# Nanobody side chains against a Bacteroidales RNA-binding protein

The target is an RNA-binding protein from Bacteroidales, possibly a single domain of it.

Target sequence: MDRINARKISDVLKEFLRENKLDRKFKERELMESWEEMVGRTINRSTKKIYIRERKLFVVLSSSVVRNELHMLKEEIVRKLNEKIGEEIITELVLK

Starting nanobody, numbered sequentially along the chain: EVQLVESGGGLVQAGGSLRLSCVASGITISSDYMAWYRQPPGNERDWVATIFNDTEYYADSVKGRFTVSRDNAKNTLYLQMNSLEPEDTATYYCWDLDSQIWGQGTLVTVSS

Backbone model:
Amino acid sequence: MDRINARKISDVLKEFLRENKLDRKFKERELMESWEEMVGRTINRSTKKIYIRERKLFVVLSSSVVRNELHMLKEEIVRKLNEKIGEEIITELVLK
Amino acid sequence: EVQLVESGGGLVQAGGSLRLSCVASGITISSDYMAWYRQPPGNERDWVATIFNDTEYYADSVKGRFTVSRDNAKNTLYLQMNSLEPEDTATYYCWDLDSQIWGQGTLVTVSS
Repeated sequence: MDRINARKISDVLKEFLRENKLDRKFKERELMESWEEMVGRTINRSTKKIYIRERKLFVVLSSSVVRNELHMLKEEIVRKLNEKIGEEIITELVLK
Repeated sequence: EVQLVESGGGLVQAGGSLRLSCVASGITISSDYMAWYRQPPGNERDWVATIFNDTEYYADSVKGRFTVSRDNAKNTLYLQMNSLEPEDTATYYCWDLDSQIWGQGTLVTVSS
């Protein structure tokens, strides 16, 4: 296989990986939007920040009452959020 | 004034069923987060079930036997309890997250 063909294969692979990274970032955004729809007004009002890092959904809450309630639901929330997206985007919910 | 009033408790034999109601006044039950808790005699209050933006969540001990639901037209939260066991004996409380109000409780006694 000549150098021209090897270089073209490398370029296609790089573009594929870039597209998959963007697709994952889009799905992460969609999952965070699904959180906002799922939790409703009261909990959204207590949410200071939401982000995903290393497959963990971080939710920073201003209310300890809300944090304690959601703590009991953590595993089910993770499952339901991933189900809505159709794949396992996150493995854990971290309530701060 | 906001109030939650539970009803439907009573004495029932093991294997039986009861339906608890929690009627809200002074608020609209369109609150996104409401829950049922129970306090067994001489013990701490334990979480039972939550209805959260039309999604139902259950403690492992009641999963498959209890169903939480609500009727916004009647401003009422329900807990359908099936296949009751003596360990389900407790005072059952309704909880609303937005107002942070507890009901007064309704006693459920399950005899063997």

All structures and outcomes here are predicted by a model rather than measured, so real binding may differ.

## CDR2 and CDR3 on the target's helices

Trial 1 is T50E/Y57A, both in the binder's CDR2. T50 rests on the target's L73, and Y57 lies across its L73, E76 and K80. The pair is predicted to weaken binding severely, and the nanobody can no longer be placed reliably. Putting a charge against leucine and removing a broad ring are both plausible causes.

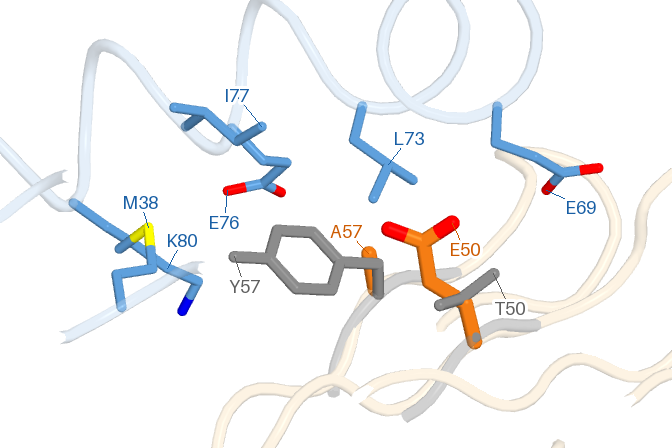
T50E/Y57A laid onto the earlier pose, with old side chains gray, new ones orange and target residues, including L73, E76 and K80, blue. These views use one predicted model apiece and draw its polar contacts as dashes; the text goes by what most predictions agree on, which may be fewer bonds.

Trial 2 applies F52Y/L97W to the starting design. F52 sits among the target's V39, I43 and L70, while L97 in CDR3 meets its T42, I43 and V66. The calculation strongly disfavors this variant and gives no dependable binding geometry. Both sites are largely nonpolar, so a buried hydroxyl or an oversized indole could be responsible.

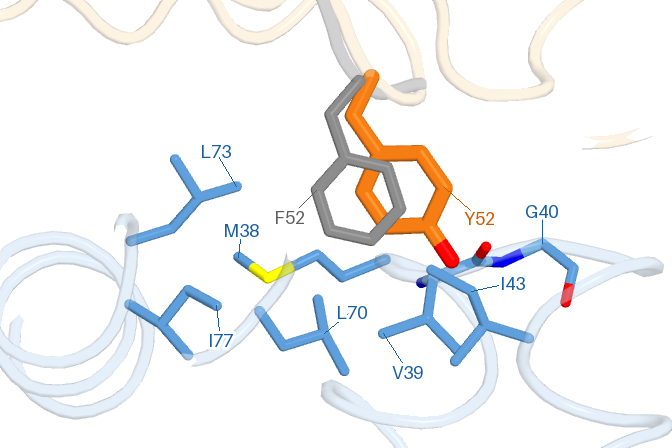
F52Y overlaid on the earlier pose, near target V39, I43 and L70.

Trial 3, F52Y/L97P, changes the same residues, which both touch target I43. It is expected to reduce affinity sharply, again leaving the complex uncertain. Proline could distort CDR3 as well as give up leucine's reach, though the shared F52Y swap may contribute to both results.

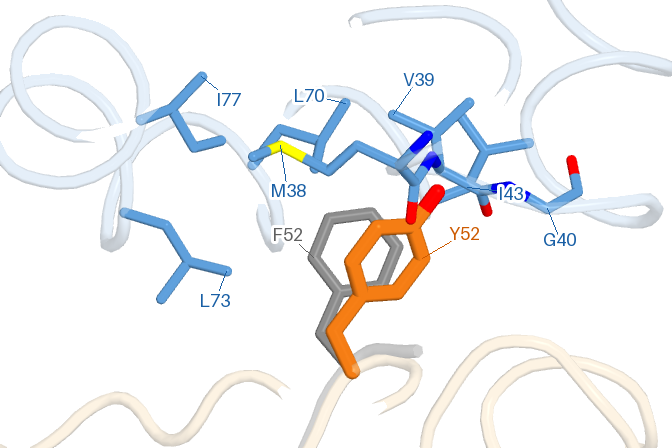
F52Y from the proline-containing variant, superimposed on the earlier pose beside target V39, I43 and L70.

Trial 4 is L97F alone, replacing the leucine that contacts target T42, I43 and V66. Binding is predicted to diminish greatly, with no trustworthy placement. This time the effect belongs to one swap. Phenylalanine is also hydrophobic, so the likely problem is fitting a larger, rigid ring into this spot.

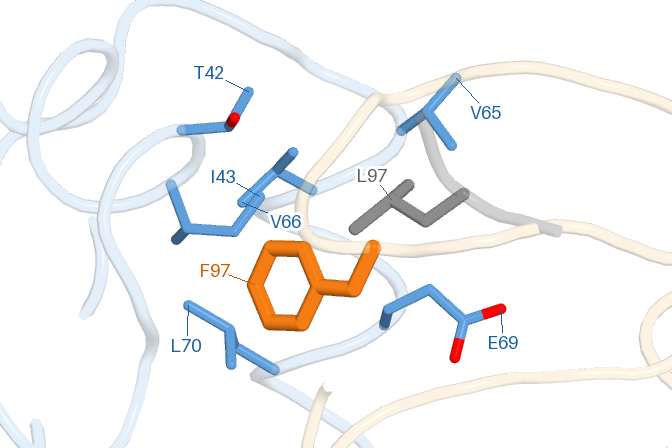
L97F beside target T42, I43 and V66.

Trial 5 is Y33R/D98R. Y33 in CDR1 hydrogen bonds to target E69 and leans on L73, and D98 in CDR3 has a hydrogen bond to target T42 and a salt bridge to R45. The combination is expected to hurt badly, and no clear binding mode emerges. It removes an aromatic surface and may set a positive charge against the target's R45.

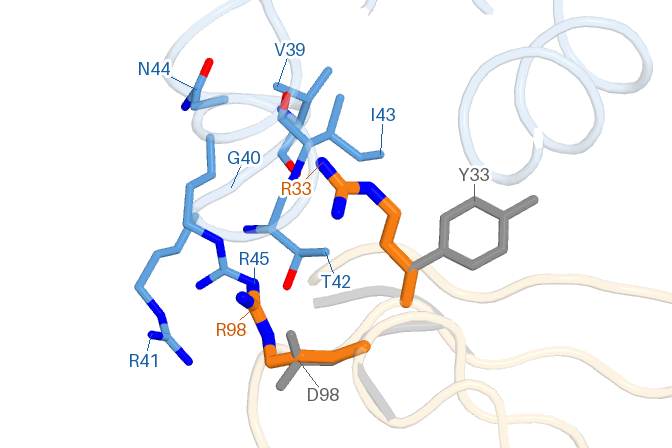
Y33R/D98R laid onto the earlier pose, with target T42, I43 and R45.

## The aromatic contacts around target L73

Trial 6 is Y57F/D98A. The binder's Y57 covers target L73, E76 and K80, and its D98 makes the polar links to target T42 and R45. Together the swaps are predicted to strengthen binding, and this becomes the best design so far.

F57 keeps the tyrosine's contacts and adds target I77, while A98 only grazes T42. Elsewhere, binder D32 gains hydrogen bonds to the side chain and backbone of target T42, binder F52 reaches target L73, and binder N53 loses its bond to the target's M38 backbone. A less polar ring may settle better on the helix while D32 compensates for D98, but neither swap can be credited alone.

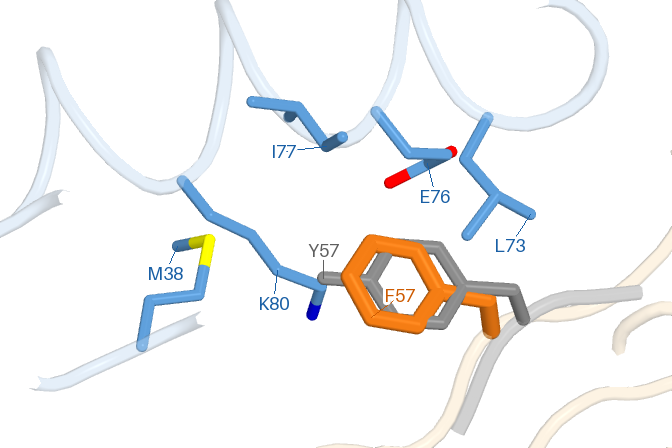
Y57F against target L73, E76, I77 and K80.

Trial 7 makes F57Q in this new design, replacing the ring spread over target L73, E76, I77 and K80. A large drop in affinity is expected, and the binder's position becomes uncertain. Glutamine is flexible and polar, so it probably cannot cover this patch as a flat ring does.

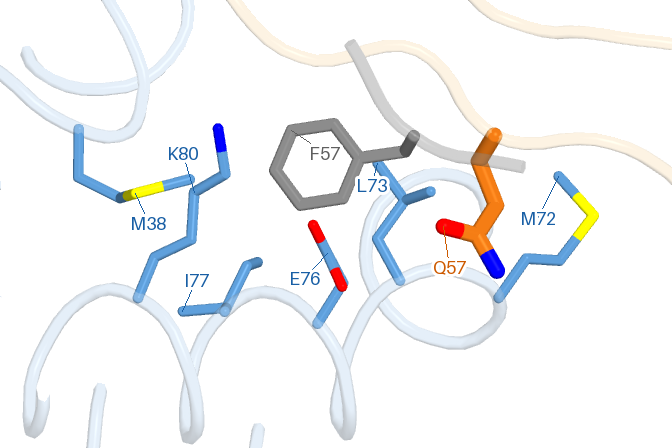
F57Q near target L73, E76, I77 and K80.

Trial 8 is Y33K/Q100N. In the best design so far, Y33 touches target I43, E69 and L73 and hydrogen bonds to E69, while Q100 rests on target V65. The pair is heavily disfavored by the calculation. K33 forms a salt bridge with E69 but leaves I43 and L73, and the shorter N100 hardly reaches V65. The new charge pair apparently does not repay the lost packing.

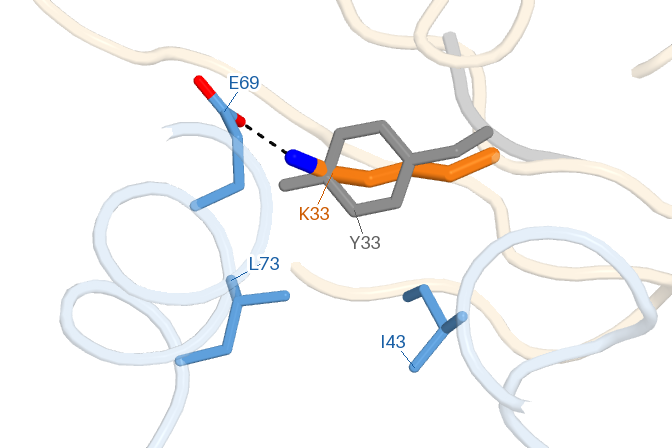
Y33K with target I43, E69 and L73.

Trial 9, F57R/L97I, alters the ring on the target's L73 to K80 stretch and the leucine on its T42, I43 and V66. It is predicted to diminish binding drastically and yields no reliable arrangement to inspect. Losing the ring is a reasonable suspect given F57Q, although isoleucine's share is unknown.

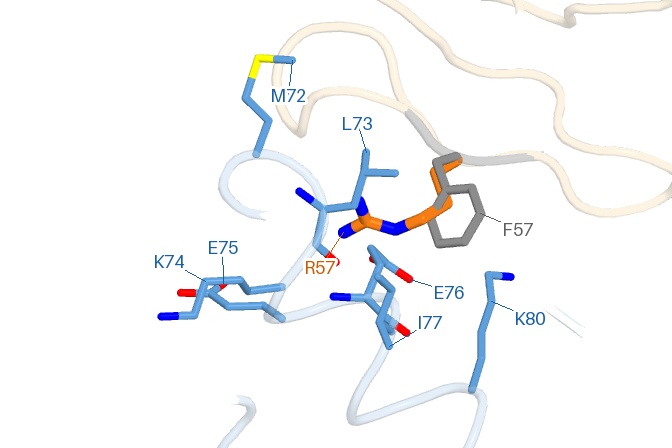
F57R overlaid on the earlier pose, along target L73, E76, I77 and K80.

## Target E69 and its hydrophobic neighbors

Trial 10 is Y33R by itself, replacing the tyrosine that bonds to target E69 and contacts I43 and L73. This is expected to reduce affinity steeply. Like lysine, arginine makes a salt bridge with E69 and loses the hydrophobic neighbors. The position seems to need more than a charge complementary to the nearest glutamate.

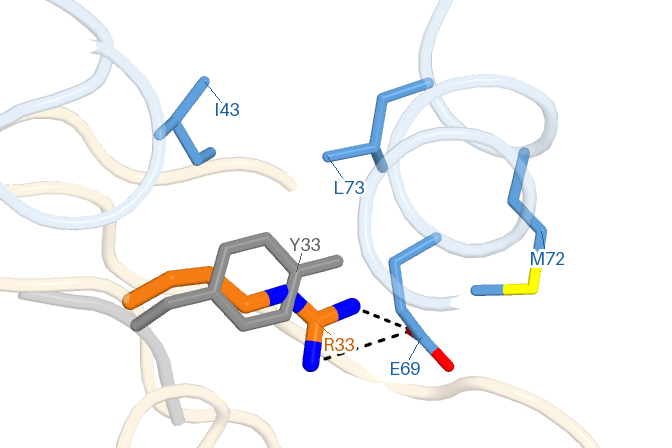
Y33R facing target I43, E69 and L73.

Trial 11 combines Y33R/L97I, at the tyrosine on target I43, E69 and L73 and the leucine on target T42, I43 and V66. It is predicted to weaken binding relative to the best design so far. R33 again pairs with E69, and I97 touches V66 and E69, so neither residue now covers I43. The contacts do not explain why the penalty is smaller than for Y33R alone.

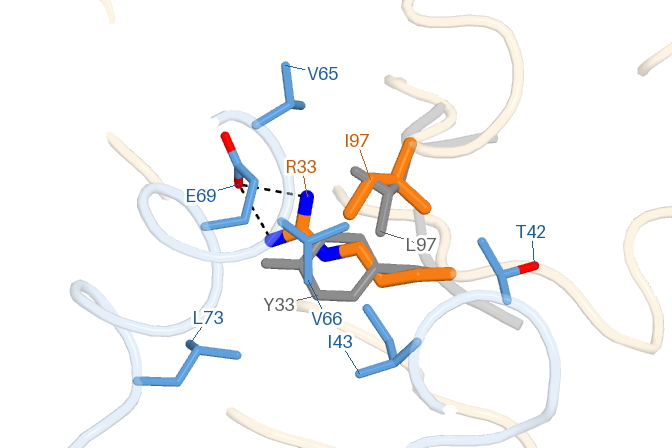
Y33R/L97I among target T42, I43, V66 and E69.

Trial 12 is T55S/W95G. T55 lies against target K80, and W95 against target V65 and E69. The swaps are expected to hurt. S55 merely brushes target M38, and G95 has no lasting contact. Binder Y33 also loses its hydrogen bond to E69, while binder L97 trades target T42 and I43 for E69. The tryptophan may help hold its neighbors in place, though it is not changed alone.

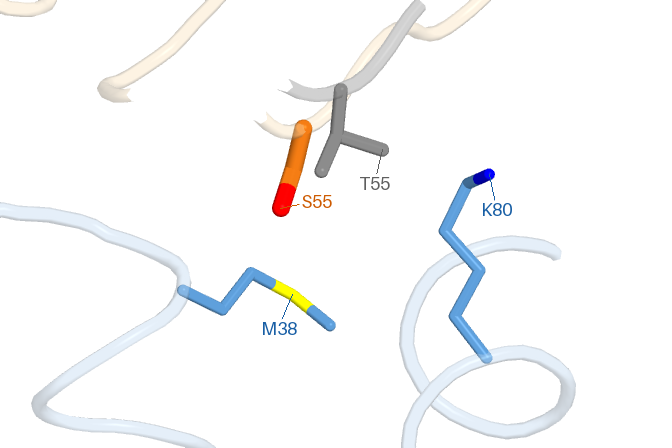
T55S with target M38 and K80.

Trial 13, Y33W, exchanges the tyrosine on target I43, E69 and L73 for another aromatic. The calculation disfavors it, though less than Y33R alone. W33 keeps I43 and L73, adds target V39 and hydrogen bonds to its backbone, but lets go of E69. Binder D32 loses its bonds to target T42, and binder F52 shifts from target I43 to G40. Tyrosine probably suits this site because it serves the glutamate and the hydrophobic residues at once.

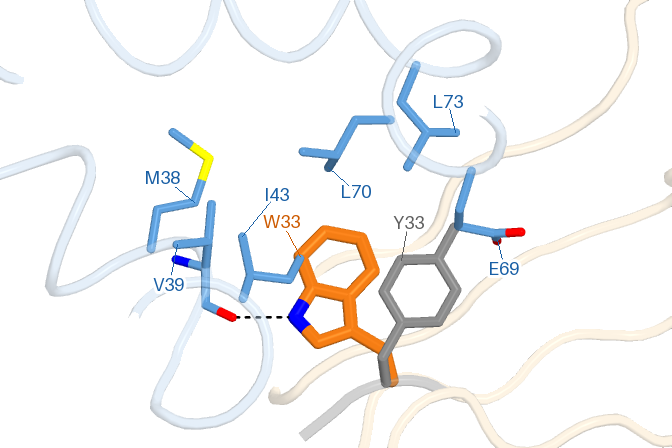
Y33W near target V39, I43, E69 and L73.

## The loops around target M38 to I43

Trial 14 is S30E/D54E, at CDR1 and CDR2 positions with no consistent target contact. It is predicted to boost binding, and both swaps are carried forward. E30 makes only glancing contact with target R41, and E54 still has no steady partner. Attraction to that arginine may contribute, but the contacts do not really account for the gain.

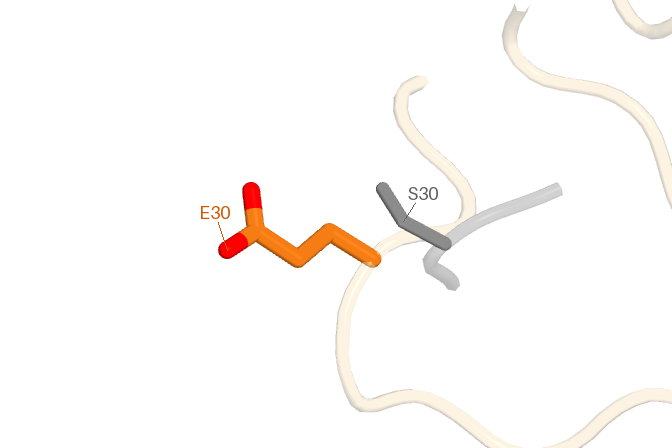
S30E, with no target residue close enough to be drawn.

Trial 15 is N53Y/L97I. N53 hydrogen bonds to the backbone of target E37, and L97 sits on target T42, I43 and V66. Affinity is expected to fall. Y53 rests on target G40 without that hydrogen bond, whereas I97 retains leucine's partners. The lost bond is one possible cause, but isoleucine branches closer to the backbone and may fit the same partners less well.

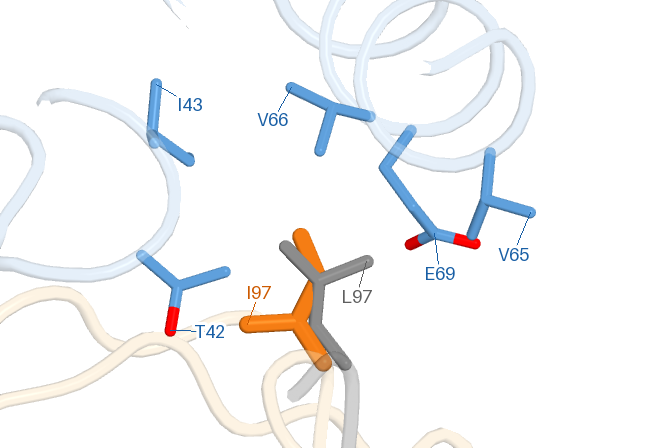
L97I beside target T42, I43 and V66.

Trial 16 is F52I, at a ring that by now contacts target M38, V39 and L73. The swap is expected to enhance affinity and joins the best design so far. I52 itself touches just V39, but binder F57 picks up M38 and binder D32 gains a hydrogen bond to the target's R41 backbone. The smaller hydrophobic residue may let its neighbors seat better. Binder N53 loses its bond to target E37, so that bond appears dispensable, at least here.

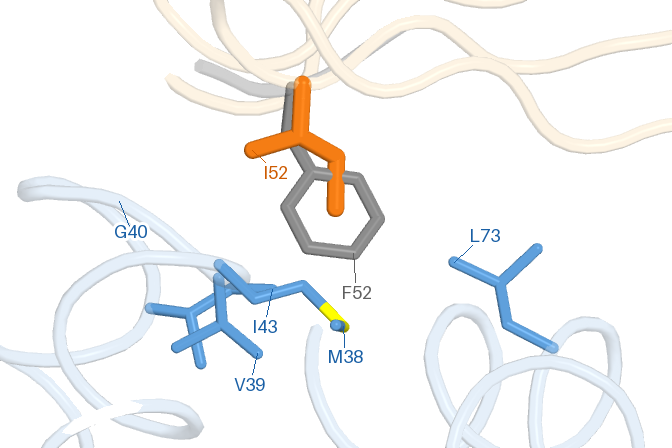
F52I near target M38, V39 and L73.

## CDR2 along target L73 to K80

Trial 17 is E56L/Y58V. The binder's E56 hydrogen bonds through its backbone to target K80, and its Y58 only skims target E76. Predicted binding is about the same, and the swaps are not kept. L56 has a faint contact with K80, and V58 has no persistent one. These side chains probably contribute little to the interface.

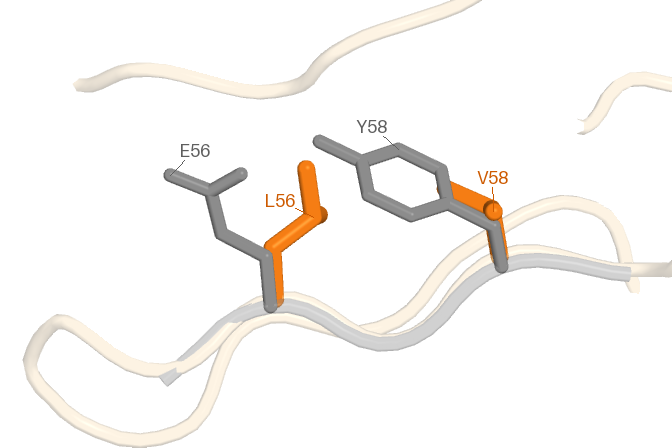
E56L/Y58V, with no target residue near enough to show.

Trial 18 is T50F/F57Y. T50 touches target L73, while F57 now spans target M38, L73, E76, I77 and K80. The pair is predicted to weaken binding greatly. F50 stays on L73, and Y57 hydrogen bonds to the M38 backbone but loses L73 and I77. Binder L97 also leaves target V66, and binder K63 comes close to the like-charged target R79. Since the starting design accommodates Y57, crowding by F50 is a plausible cause, although the two swaps cannot be separated.

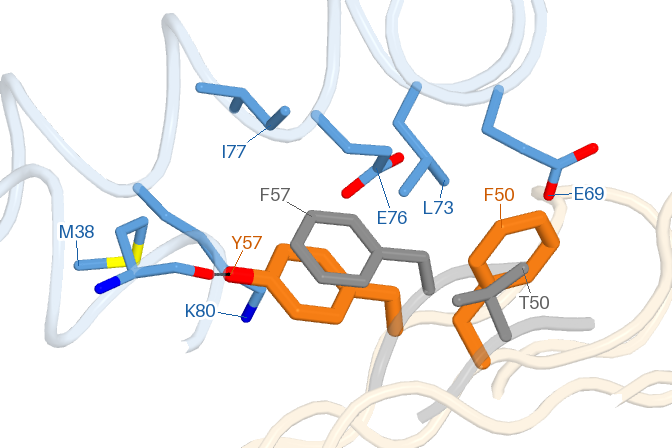
T50F/F57Y with target M38, L73, E76, I77 and K80.

Trial 19, E56P, changes the residue whose backbone bonds to target K80. The calculation finds essentially no difference, so E56 stays. P56 lacks that bond and only brushes target E76 and K80. As with leucine here, the result suggests that the bond matters little.

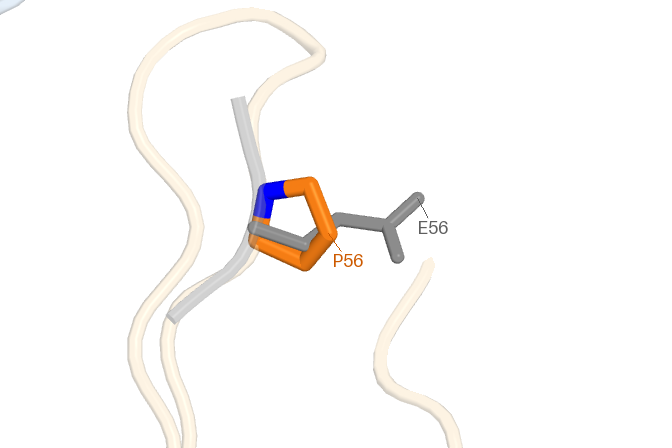
E56P, with no target residue within drawing distance.

## The whole interface

The best design overall comes from trial 16 and carries S30E/F52I/D54E/Y57F/D98A. It is predicted to bind far more strongly than the starting nanobody, and its interface is modelled with confidence.

Final sequence: EVQLVESGGGLVQAGGSLRLSCVASGITIESDYMAWYRQPPGNERDWVATIINETEFYADSVKGRFTVSRDNAKNTLYLQMNSLEPEDTATYYCWDLASQIWGQGTLVTVSS

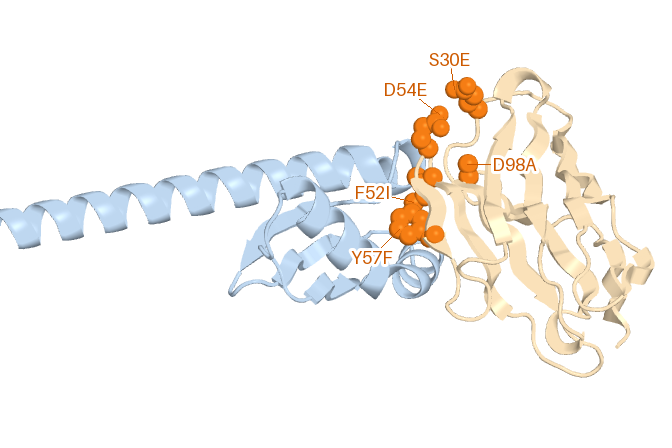
The final complex, with the target pale blue, the binder pale orange and the side chains that differ from the start as orange spheres.

The predictions favor a binder that covers the target's helical hydrophobic surface with closely fitted side chains. Binder positions 33, 57 and 97 have the clearest support. Tyrosine is preferred at 33, where it joins packing against target I43 and L73 to a hydrogen bond with E69. Position 57 favors an aromatic ring, with phenylalanine reaching target M38, L73 and I77. Leucine is preferred at 97, against target T42, I43 and V66. Nearby, position 52 does better with isoleucine than with phenylalanine.

The favored design also keeps a small threonine at 50 and tryptophan at 95, though these are changed only in pairs. Polar links surround the packing, from binder D32 to target R41 and T42, binder Y37 to target E69, and binder K63 to target E76. These residues are never swapped, nor is binder W47 on target M72 and L73, so their importance is inferred from contacts. Binder positions 56 and 58 tolerate the swaps tried, while A98 and the E30/E54 pair are favored as parts of combined changes.

The predictions argue against a positive charge in place of binder Y33, even when it makes a salt bridge, and against removing the ring at 57 or adding one at 97. More tentatively, they disfavor a charged or bulky residue at 50, tyrosine at 52 or 53, and glycine at 95.